# Swapping residues in a minibinder against intraflagellar transport protein 122

The surface this binder covers lies toward the N-terminal end of the target, a sequence from a metazoan intraflagellar transport protein 122 homolog. It consists mostly of β-strands and their connecting loops, with a mix of hydrophobic and polar side chains.

Target: MQLKHLRTLLAPQDGPSKVTALAWAPNNSKLAVCTVDRIVLLFDEHGEKRDKFSTKPANPDLGKKCYQVTGLVFSPDSTKIVVGQSDNIIFVYKIGEQWGDKKVICNKIILQSAVTTLIWPVQQPTFIFGLADGKVKLGNVKGSKSQTIYSSESYVVSLTSRFDCHILIYMHVHACTINML

Starting 75-residue minibinder: MSRYFRLDLEDGGTATVDVSSPNKIKRVRVDEDRLAIVLPPKHGGIPFVLIHDADGDTSRLNMYEERDDDDDDDD

Predicted complex (target, then binder):
């Protein structure tokens, strides 16, 4: 089995563009890519760049260069993007139905630790995120609160969802599984 | 429906990618480089994107589709 190259979306000669977060929309219509510049690029399903927006810092007084985007996920209906940041915040953007529509922050969740990973299993009503302090939490596109569903002393490295509604939690020293009934 | 892609690199290395977990970024080291494959949630992981981190603070992002194996077997 071999791969067929379709398109180059980013290339090193286009400037500093290291990818820090990336997500496909569940309907496959959009691909969101965030780089070290903290700009979210939006590509269509054919890899053509169609839109972009800049993220915002948790504290505007500290300036934009104090954080990285560490998690990126679309809502199950593909109408919103959830952005997890190293400056202890999650923003939820309403991105509109058409390319070029204004991107509007419709929620934010202030945290006590840096977001390290972010997923939204399409069967779930809430998104799931991991923090540098070892917590795994649920968040919603409405309301400023989040619910802790797992705690450890270890830094949360990654989260993975399975078809059977289990969530795998990867940490530096071990992994564990929780069921998201 | 678990699928694995084998990615042959120009330097002769190979990477195997687990396609059972869409929207997952897991960078692996191949020689001096870092690679990550990110699958779309539909169509069995096709088309997908590959993040190739070169030296420094830049990435190359390419979109790929799976080539039909029957084309390679028809001699």
């Amino acid at each position: 089995m071999q791969l067929k190259h379709l398109r180059t979306l980013l290339a090193p000669q286009d400037g500093p563009s290291k990818v820090t977060a990336l997500a496909w929309a569940p309907n496959n219509s959009k691909l969101a890519v965030c780089t070290v510049d903290r700009i979210v690029l939006l590509f269509d399903e054919h890899g053509e760049k169609r839109d972009k927006f800049s993220t915002k810092p948790a504290n505007p007084d500290l300036g934009k260069k104090c954080y990285q985007v560490t998690g990126l996920v679309f809502s199950p209906d593909s109408t919103k993007i959830v952005v997890g940041q190293s400056d202890n915040i999650i923003f939820v953007y309403k991105i509109g139905e058409q390319w070029g529509d204004k991107k509007v922050i419709c929620n934010k969740i202030i945290l006590q630790s840096a977001v390290t990973t972010l997923i939204w299993p399409v069967q779930q009503p809430t998104f799931i995120f991991g923090l540098a302090d070892g917590k795994v939490k649920l968040g919603n596109v409405k309301g400023s609160k989040s619910q802790t569903i797992y705690s450890s002393e270890s830094y949360v490295v990654s989260l993975t969802s399975r078809f059977d509604c289990h969530i795998l939690i990867y940490m530096h020293v071990h992994a564990c599984t929780i069921n998201m009934l | 429906m678990s699928r694995y892609f084998r990615l042959d690199l120009e330097d002769g290395g190979t990477a195997t990618v687990d396609v059972s977990s869409p929207n997952k970024i897991k960078r692996v080291r191949v020689d001096e480089d870092r690679l990550a494959i990110v699958l779309p949630p539909k169509h069995g992981g096709i088309p997908f994107v590959l993040i190739h981190d070169a030296d420094g603070d830049t990435s190359r992002l390419n979109m790929y589709e799976e080539r039909d194996d029957d084309d390679d077997d028809d001699d």

Every structure and binding change here is a computer prediction, with nothing measured at the bench. Each trial is built on and compared with the template, meaning the best design so far.

At the start, the binder's sixth strand runs antiparallel to the target's N-terminal stretch. Binder Leu61, Met63, Glu65 and Arg67 make backbone hydrogen bonds along it, from target Leu10 back to Gln2. A binder loop carrying Pro41 and Lys42 reaches target Trp24 and Asn28.

## Trial 1: P40N

Predicted binding is weaker with P40N. Binder Pro40 only grazes target Trp24, yet with asparagine there the complex has no reliable pose. The proline may help shape its loop, since so light a contact hardly explains the loss.

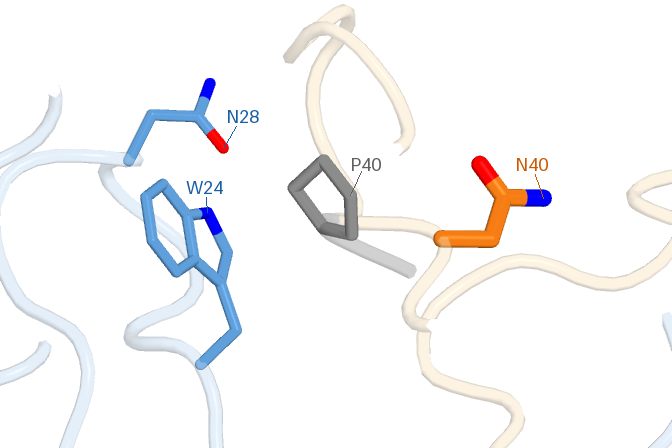
P40N near target Trp24 and Asn28, with the old side chain in gray, the new one in orange and target residues in blue. In every panel, a dashed line is a polar contact in that particular model; the text counts only contacts that most of the models share.

## Trial 2: F5Y, P40V and Y64R

These three swaps weaken predicted binding and leave the binder's placement uncertain. In the template, binder Phe5 rests against target Met1, Pro40 brushes Trp24, and Tyr64 lies across Leu3, Lys4 and His5. Both aromatic sites become more polar, but no single swap can be blamed.

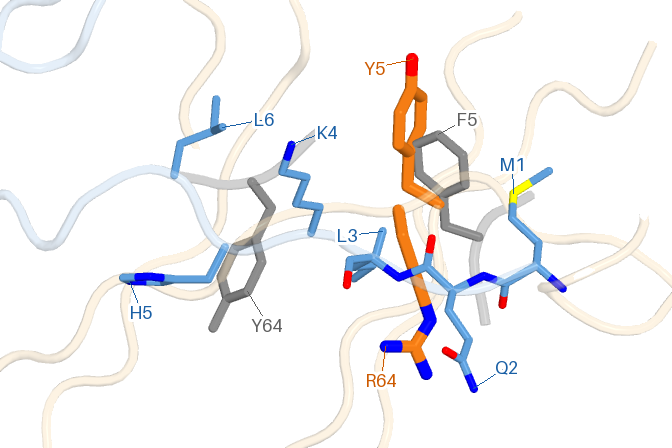
Y64R and F5Y laid onto the earlier pose, beside target Met1 through Leu6.

## Trial 3: E65W

E65W leaves predicted binding about the same. Like the glutamate, binder Trp65 pairs with the backbone of target Lys4 and touches Leu6, so the larger ring finds no new partner. Elsewhere, the binder gains contacts with target Leu22 and Trp24 and loses others at Trp24 and Asn28. The template stays.

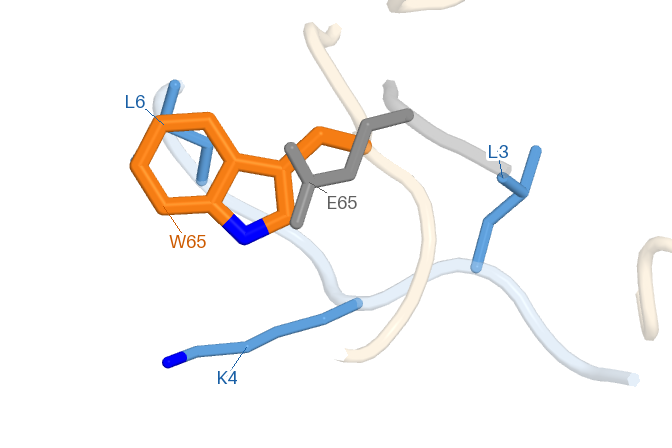
E65W beside target Leu3, Lys4 and Leu6.

## Trial 4: R27W, E65W and R67H

Together these give weaker predicted binding, with no dependable pose. Binder Arg27 has no steady target contact in the template, while Glu65 and Arg67 pair with target Lys4 and Gln2. Since E65W is tolerated alone, the likely cause is one of the arginine replacements or the combination.

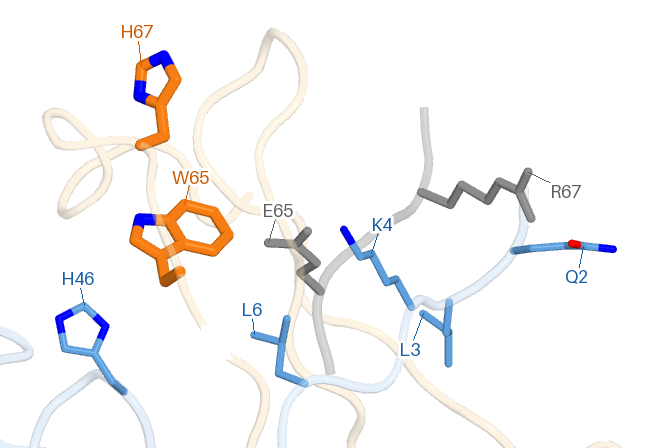
E65W and R67H laid onto the earlier pose, with target Gln2, Leu3, Lys4, Leu6 and His46.

## Trial 5: I46R

With I46R, predicted binding is stronger, and this variant becomes the template. Neither side chain at binder position 46 touches the target steadily. Elsewhere, binder Arg27 gains a hydrogen bond to the backbone of target Leu22, Ile37 meets Leu22, and Leu39 meets Trp24, while some contacts with Trp24, Asn28 and His46 go. The benefit seems indirect, and the contacts don't settle its cause.

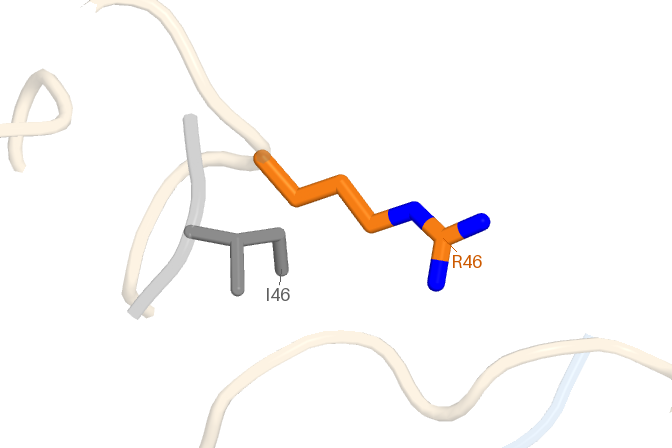
I46R with the old binder laid onto the new pose, and no target residue close enough to draw.

## Trial 6: L61E

Predicted binding is much weaker after L61E. Binder Leu61 pairs with the backbone of target Leu9 and Leu10 and nestles against their side chains and Val33. With glutamate, no convincing pose remains, probably because a carboxylate is costly to bury among hydrophobic residues.

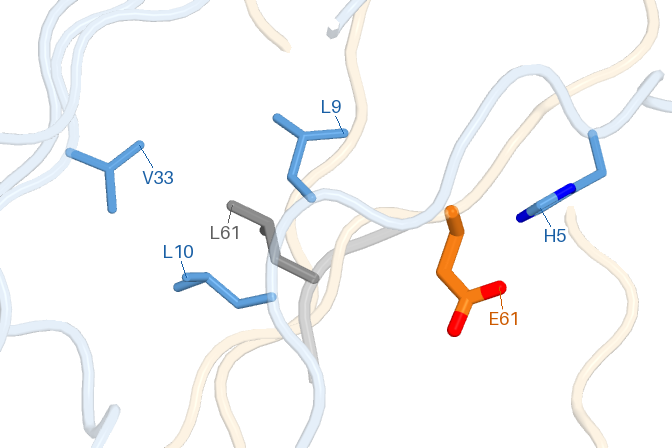
L61E laid onto the earlier pose, with target His5, Leu9, Leu10 and Val33.

## Trial 7: S59T, R60L, M63I and E66L

This set makes predicted binding much weaker and the pose unreliable. All four swaps alter the binder's pairing strand. In the template, Ser59 hydrogen-bonds to target Ser17 and Val19, Arg60 touches Pro12, Met63 pairs with Leu6 and Arg7, and Glu66 meets Met1. Their effects can't be separated.

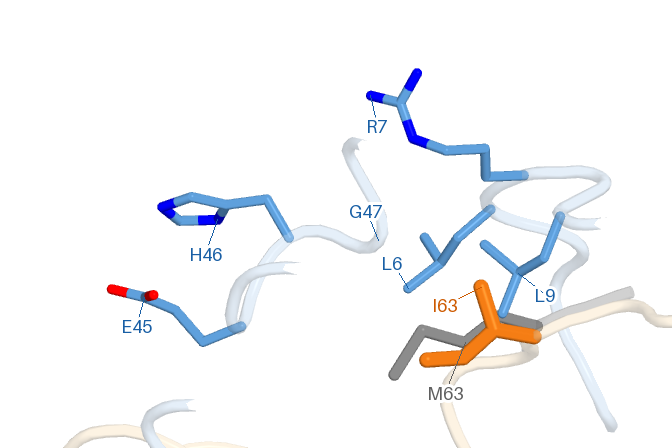
M63I among target Leu6, Arg7, Leu9, Glu45, His46 and Gly47.

## Trial 8: P41G, R60F and L61F

Predicted binding comes out much weaker, with no settled placement. The swaps replace binder Pro41, whose backbone bonds to target Asn28, Arg60 beside Pro12, and Leu61 against Leu9, Leu10 and Val33. Glycine may loosen the loop, or the rings may crowd the interface, but neither idea is tested alone.

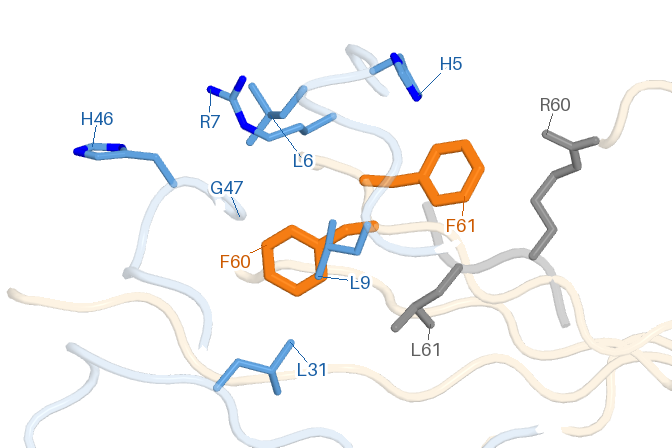
R60F and L61F laid onto the earlier pose, with target His5, Leu6, Arg7, Leu9, Leu31, His46 and Gly47.

## Trial 9: Y64R

On its own, Y64R gives much weaker predicted binding. Binder Tyr64 covers target Leu3, Lys4 and His5, and the arginine variant has no trustworthy pose. In this arrangement the ring seems to supply packing that a flexible, charged chain cannot.

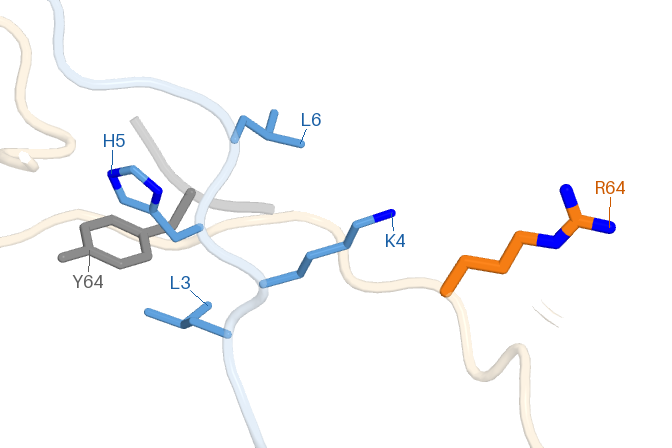
Y64R laid onto the earlier pose, beside target Leu3 through Leu6.

## Trial 10: S59K, R60A and Y64F

The three together make predicted binding much weaker, and the pose is uncertain. Y64F keeps the ring that faces target Leu3, Lys4 and His5 but drops its hydroxyl. Meanwhile, R60A trims the side chain touching target Pro12, and S59K puts a long, charged residue near Ser17 and Val19. Any of them could contribute.

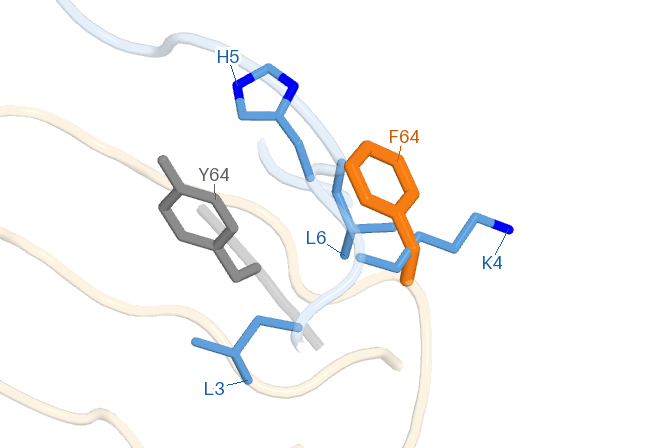
Y64F laid onto the earlier pose, beside target Leu3 through Leu6.

## Trial 11: S21D, L39I, P40M and R60L

Predicted binding is much stronger, and all four swaps enter the template. The pose shifts, with the binder's sixth strand sliding by one residue. Where Arg60 touches target Pro12, Leu60 now pairs with Leu9 and Leu10 and also reaches Leu31 and Phe43. Binder position 64 takes over the pairing with target Lys4.

Binder Ile39 touches target Leu22 as well as Trp24, and Met40 meets Leu3 in place of the proline's contacts with Trp24 and Asn28. Asp21, like the serine, has no steady partner. Binder Arg6 gains bonds to target Met1 and Gln2, while bonds from binder Arg27 and Pro41 and a salt bridge from Lys42 to target Glu45 disappear.

Leucine plausibly suits this hydrophobic patch, but R60L is also part of the weaker trial 7, so the credit belongs to the set.

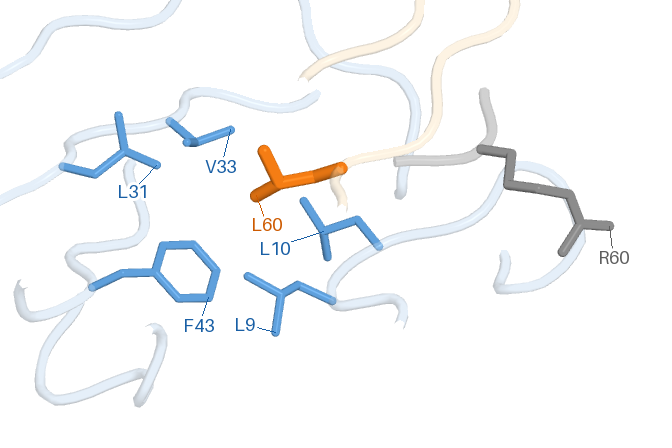
R60L with the old binder laid onto the new pose, among target Leu9, Leu10, Leu31, Val33 and Phe43.

## Trial 12: Y64R

Here Y64R leaves predicted binding essentially unchanged, and the template stays. Binder Arg64 keeps the backbone pairing and contact with target Lys4 but loses the tyrosine's contacts with His5 and Leu6. Binder Arg46 also comes near the like-charged target Arg7. The contrast with trial 9 suggests that, after the slide, position 64 works mainly through its backbone.

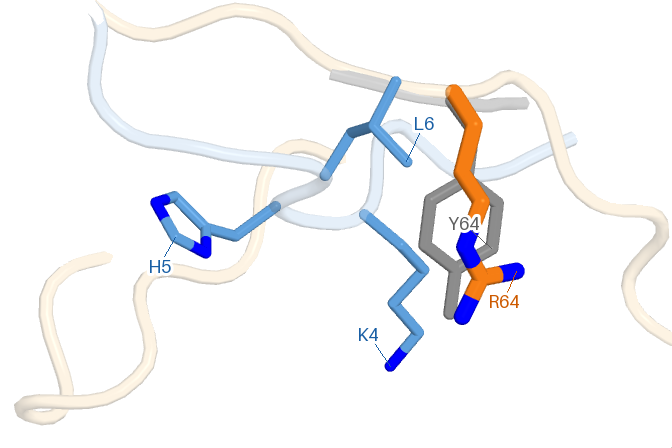
Y64R beside target Lys4, His5 and Leu6.

## Trial 13: F5L, Y64R and D68P

Predicted binding holds about level, so the template is kept. Binder Leu5 touches target Met1 and Leu3 just as the phenylalanine does, suggesting that a ring is optional. Arg64 retains only its backbone pairing with target Lys4, and Pro68 rests on Met1, which the aspartate only skims. Binder Asp8 loses its pairing with target Leu3.

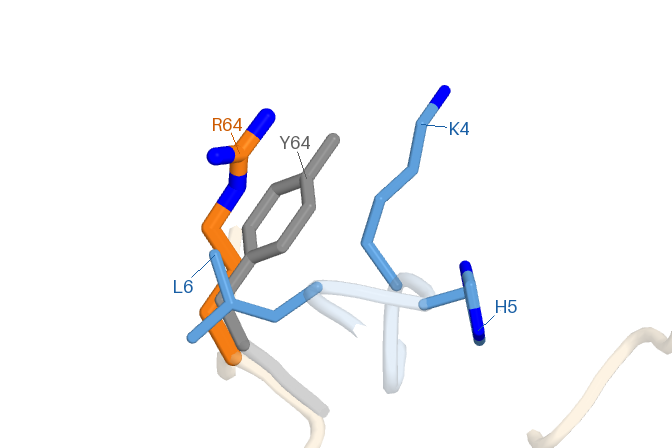
Y64R, from the triple swap, beside target Lys4, His5 and Leu6.

## Trial 14: R3K

R3K makes no real difference to predicted binding and is not carried forward. It preserves the charge at a binder loop position with no steady target contact. Hydrogen bonds from binder Arg6 to target Gln2 and from Asp8 to Leu3 drop out at little apparent cost.

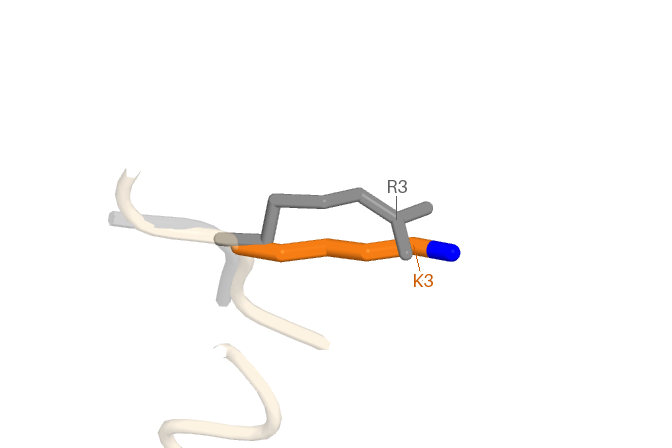
R3K, with no target residue close enough to draw.

## Trial 15: R6N, F48G, E65D and R67Q

These swaps leave predicted binding much weaker, without a credible pose. In the template, binder Phe48 sits among target Leu9, Trp24, Leu31, Phe43, Glu45 and Gly47. Arg6 pairs with target Met1 and Leu3, Glu65 grazes the N-terminus, and Arg67 touches Met1. Glycine would leave a cavity where the ring sits, making F48G the leading suspect, though it is not isolated.

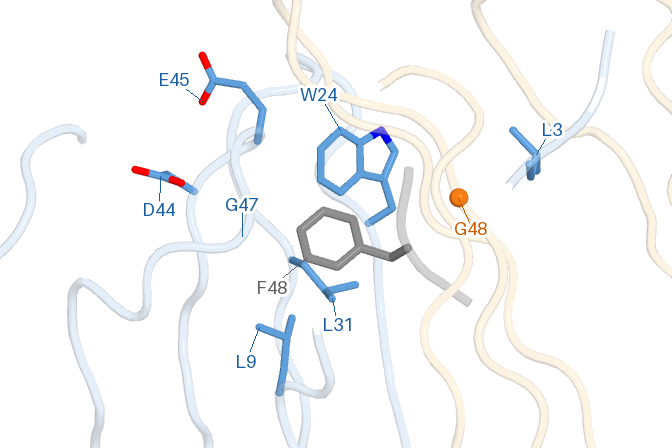
F48G laid onto the earlier pose, with target Leu3, Leu9, Trp24, Leu31, Asp44, Glu45 and Gly47.

## Trial 16: S59T, Y64R and E65I

This combination strengthens predicted binding and becomes the template. Binder Thr59 only brushes the target around Leu10 and Pro12, and Ile65 only brushes Met1 through Leu3, much like their predecessors. Arg64 keeps its pairing with target Lys4 and gives up His5 and Leu6. These contacts don't explain the gain. Threonine and isoleucine both favor β-strands, so they may steady the pairing strand.

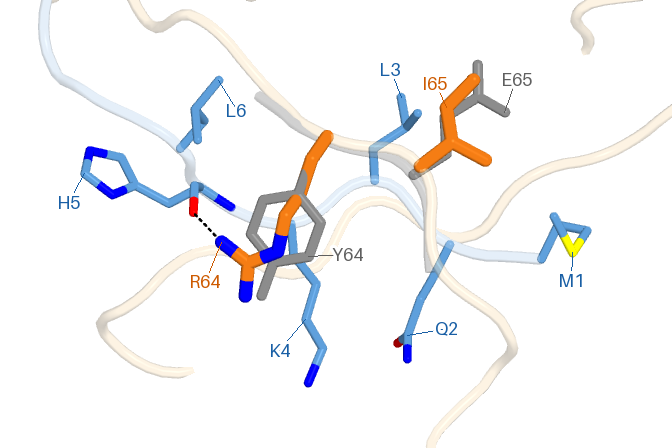
Y64R and E65I beside target Met1 through Leu6.

## Trial 17: L60A

Predicted binding is much weaker with L60A. Binder Ala60 keeps the backbone bonds to target Leu9 and Leu10, but its side chain reaches only Leu10, losing Leu9, Leu31 and Phe43. Binder Phe48 also loses target Phe43, and bonds from Asp8 to Leu3 and Glu10 to His5 go. This single swap suggests that the site needs hydrophobic bulk as well as strand pairing.

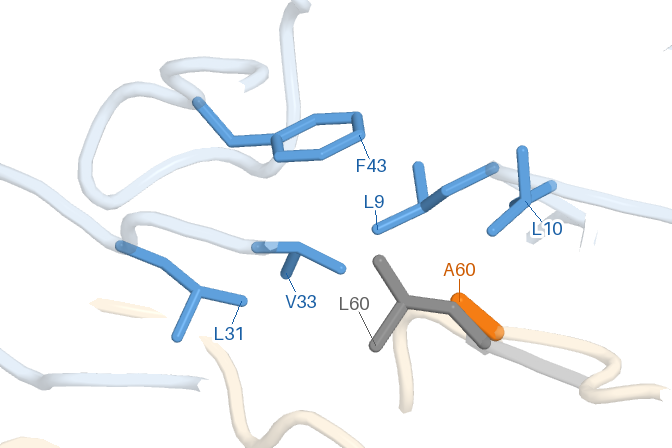
L60A among target Leu9, Leu10, Leu31, Val33 and Phe43.

## Trial 18: N23T, I39V, L60V and D68R

The result is much weaker predicted binding. Binder Val60 keeps target Leu9 and Leu10 but falls short of Leu31 and Phe43. Val39 holds Trp24 but loses Leu22, and Thr23 lacks the asparagine's hydrogen bond to target Asn28. Closer contact from binder Arg68 to target Met1 and Gln2, and a new bond from Asp55 to Lys18, do not compensate. The shortened side chain at 60 echoes trial 17, although the other swaps may share the blame.

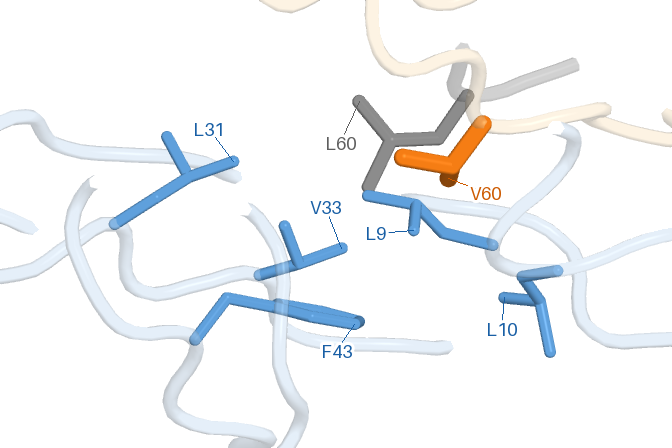
L60V among target Leu9, Leu10, Leu31, Val33 and Phe43.

## What the target wants from a binder

The best design is the one from trial 16, carrying S21D, L39I, P40M, I46R, S59T, R60L, Y64R and E65I. Its predicted binding is much stronger than the starting design's, and its modelled interface is confident.

Final design: MSRYFRLDLEDGGTATVDVSDPNKIKRVRVDEDRLAIVIMPKHGGRPFVLIHDADGDTTLLNMRIERDDDDDDDD

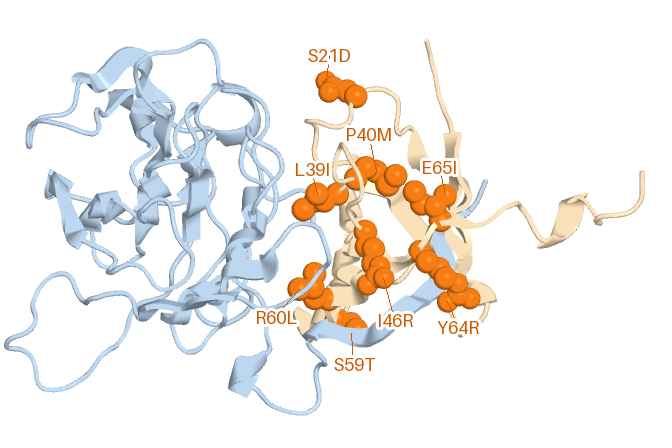
The final complex, with the target in pale blue, the binder in pale orange and side chains that differ from the start as orange spheres.

The predictions favor backbone pairing along the target's N-terminal stretch. Binder positions 60, 62, 64 and 66 follow it from target Leu10 back to Gln2, while Arg6 and Asp8 pair with Met1 and Leu3.

They also favor filling the hydrophobic patch around target Leu9, Leu10, Leu31 and Phe43. The clearest requirement is a side chain with leucine's reach at binder position 60. Less directly, the trials support a large hydrophobic residue such as phenylalanine at 48, and isoleucine at 39 to span target Leu22 and Trp24.

The edges look more forgiving. In the final arrangement, binder position 64 accepts tyrosine or arginine, position 5 appears to accept phenylalanine or leucine, and β-branched residues at 59 and 65 may help.

The predictions argue against putting a charge into the hydrophobic patch or shrinking the side chains that fill it. They also warn against assuming that a swap behaves the same in another pose, since a one-residue slide changes what each position on the strand faces.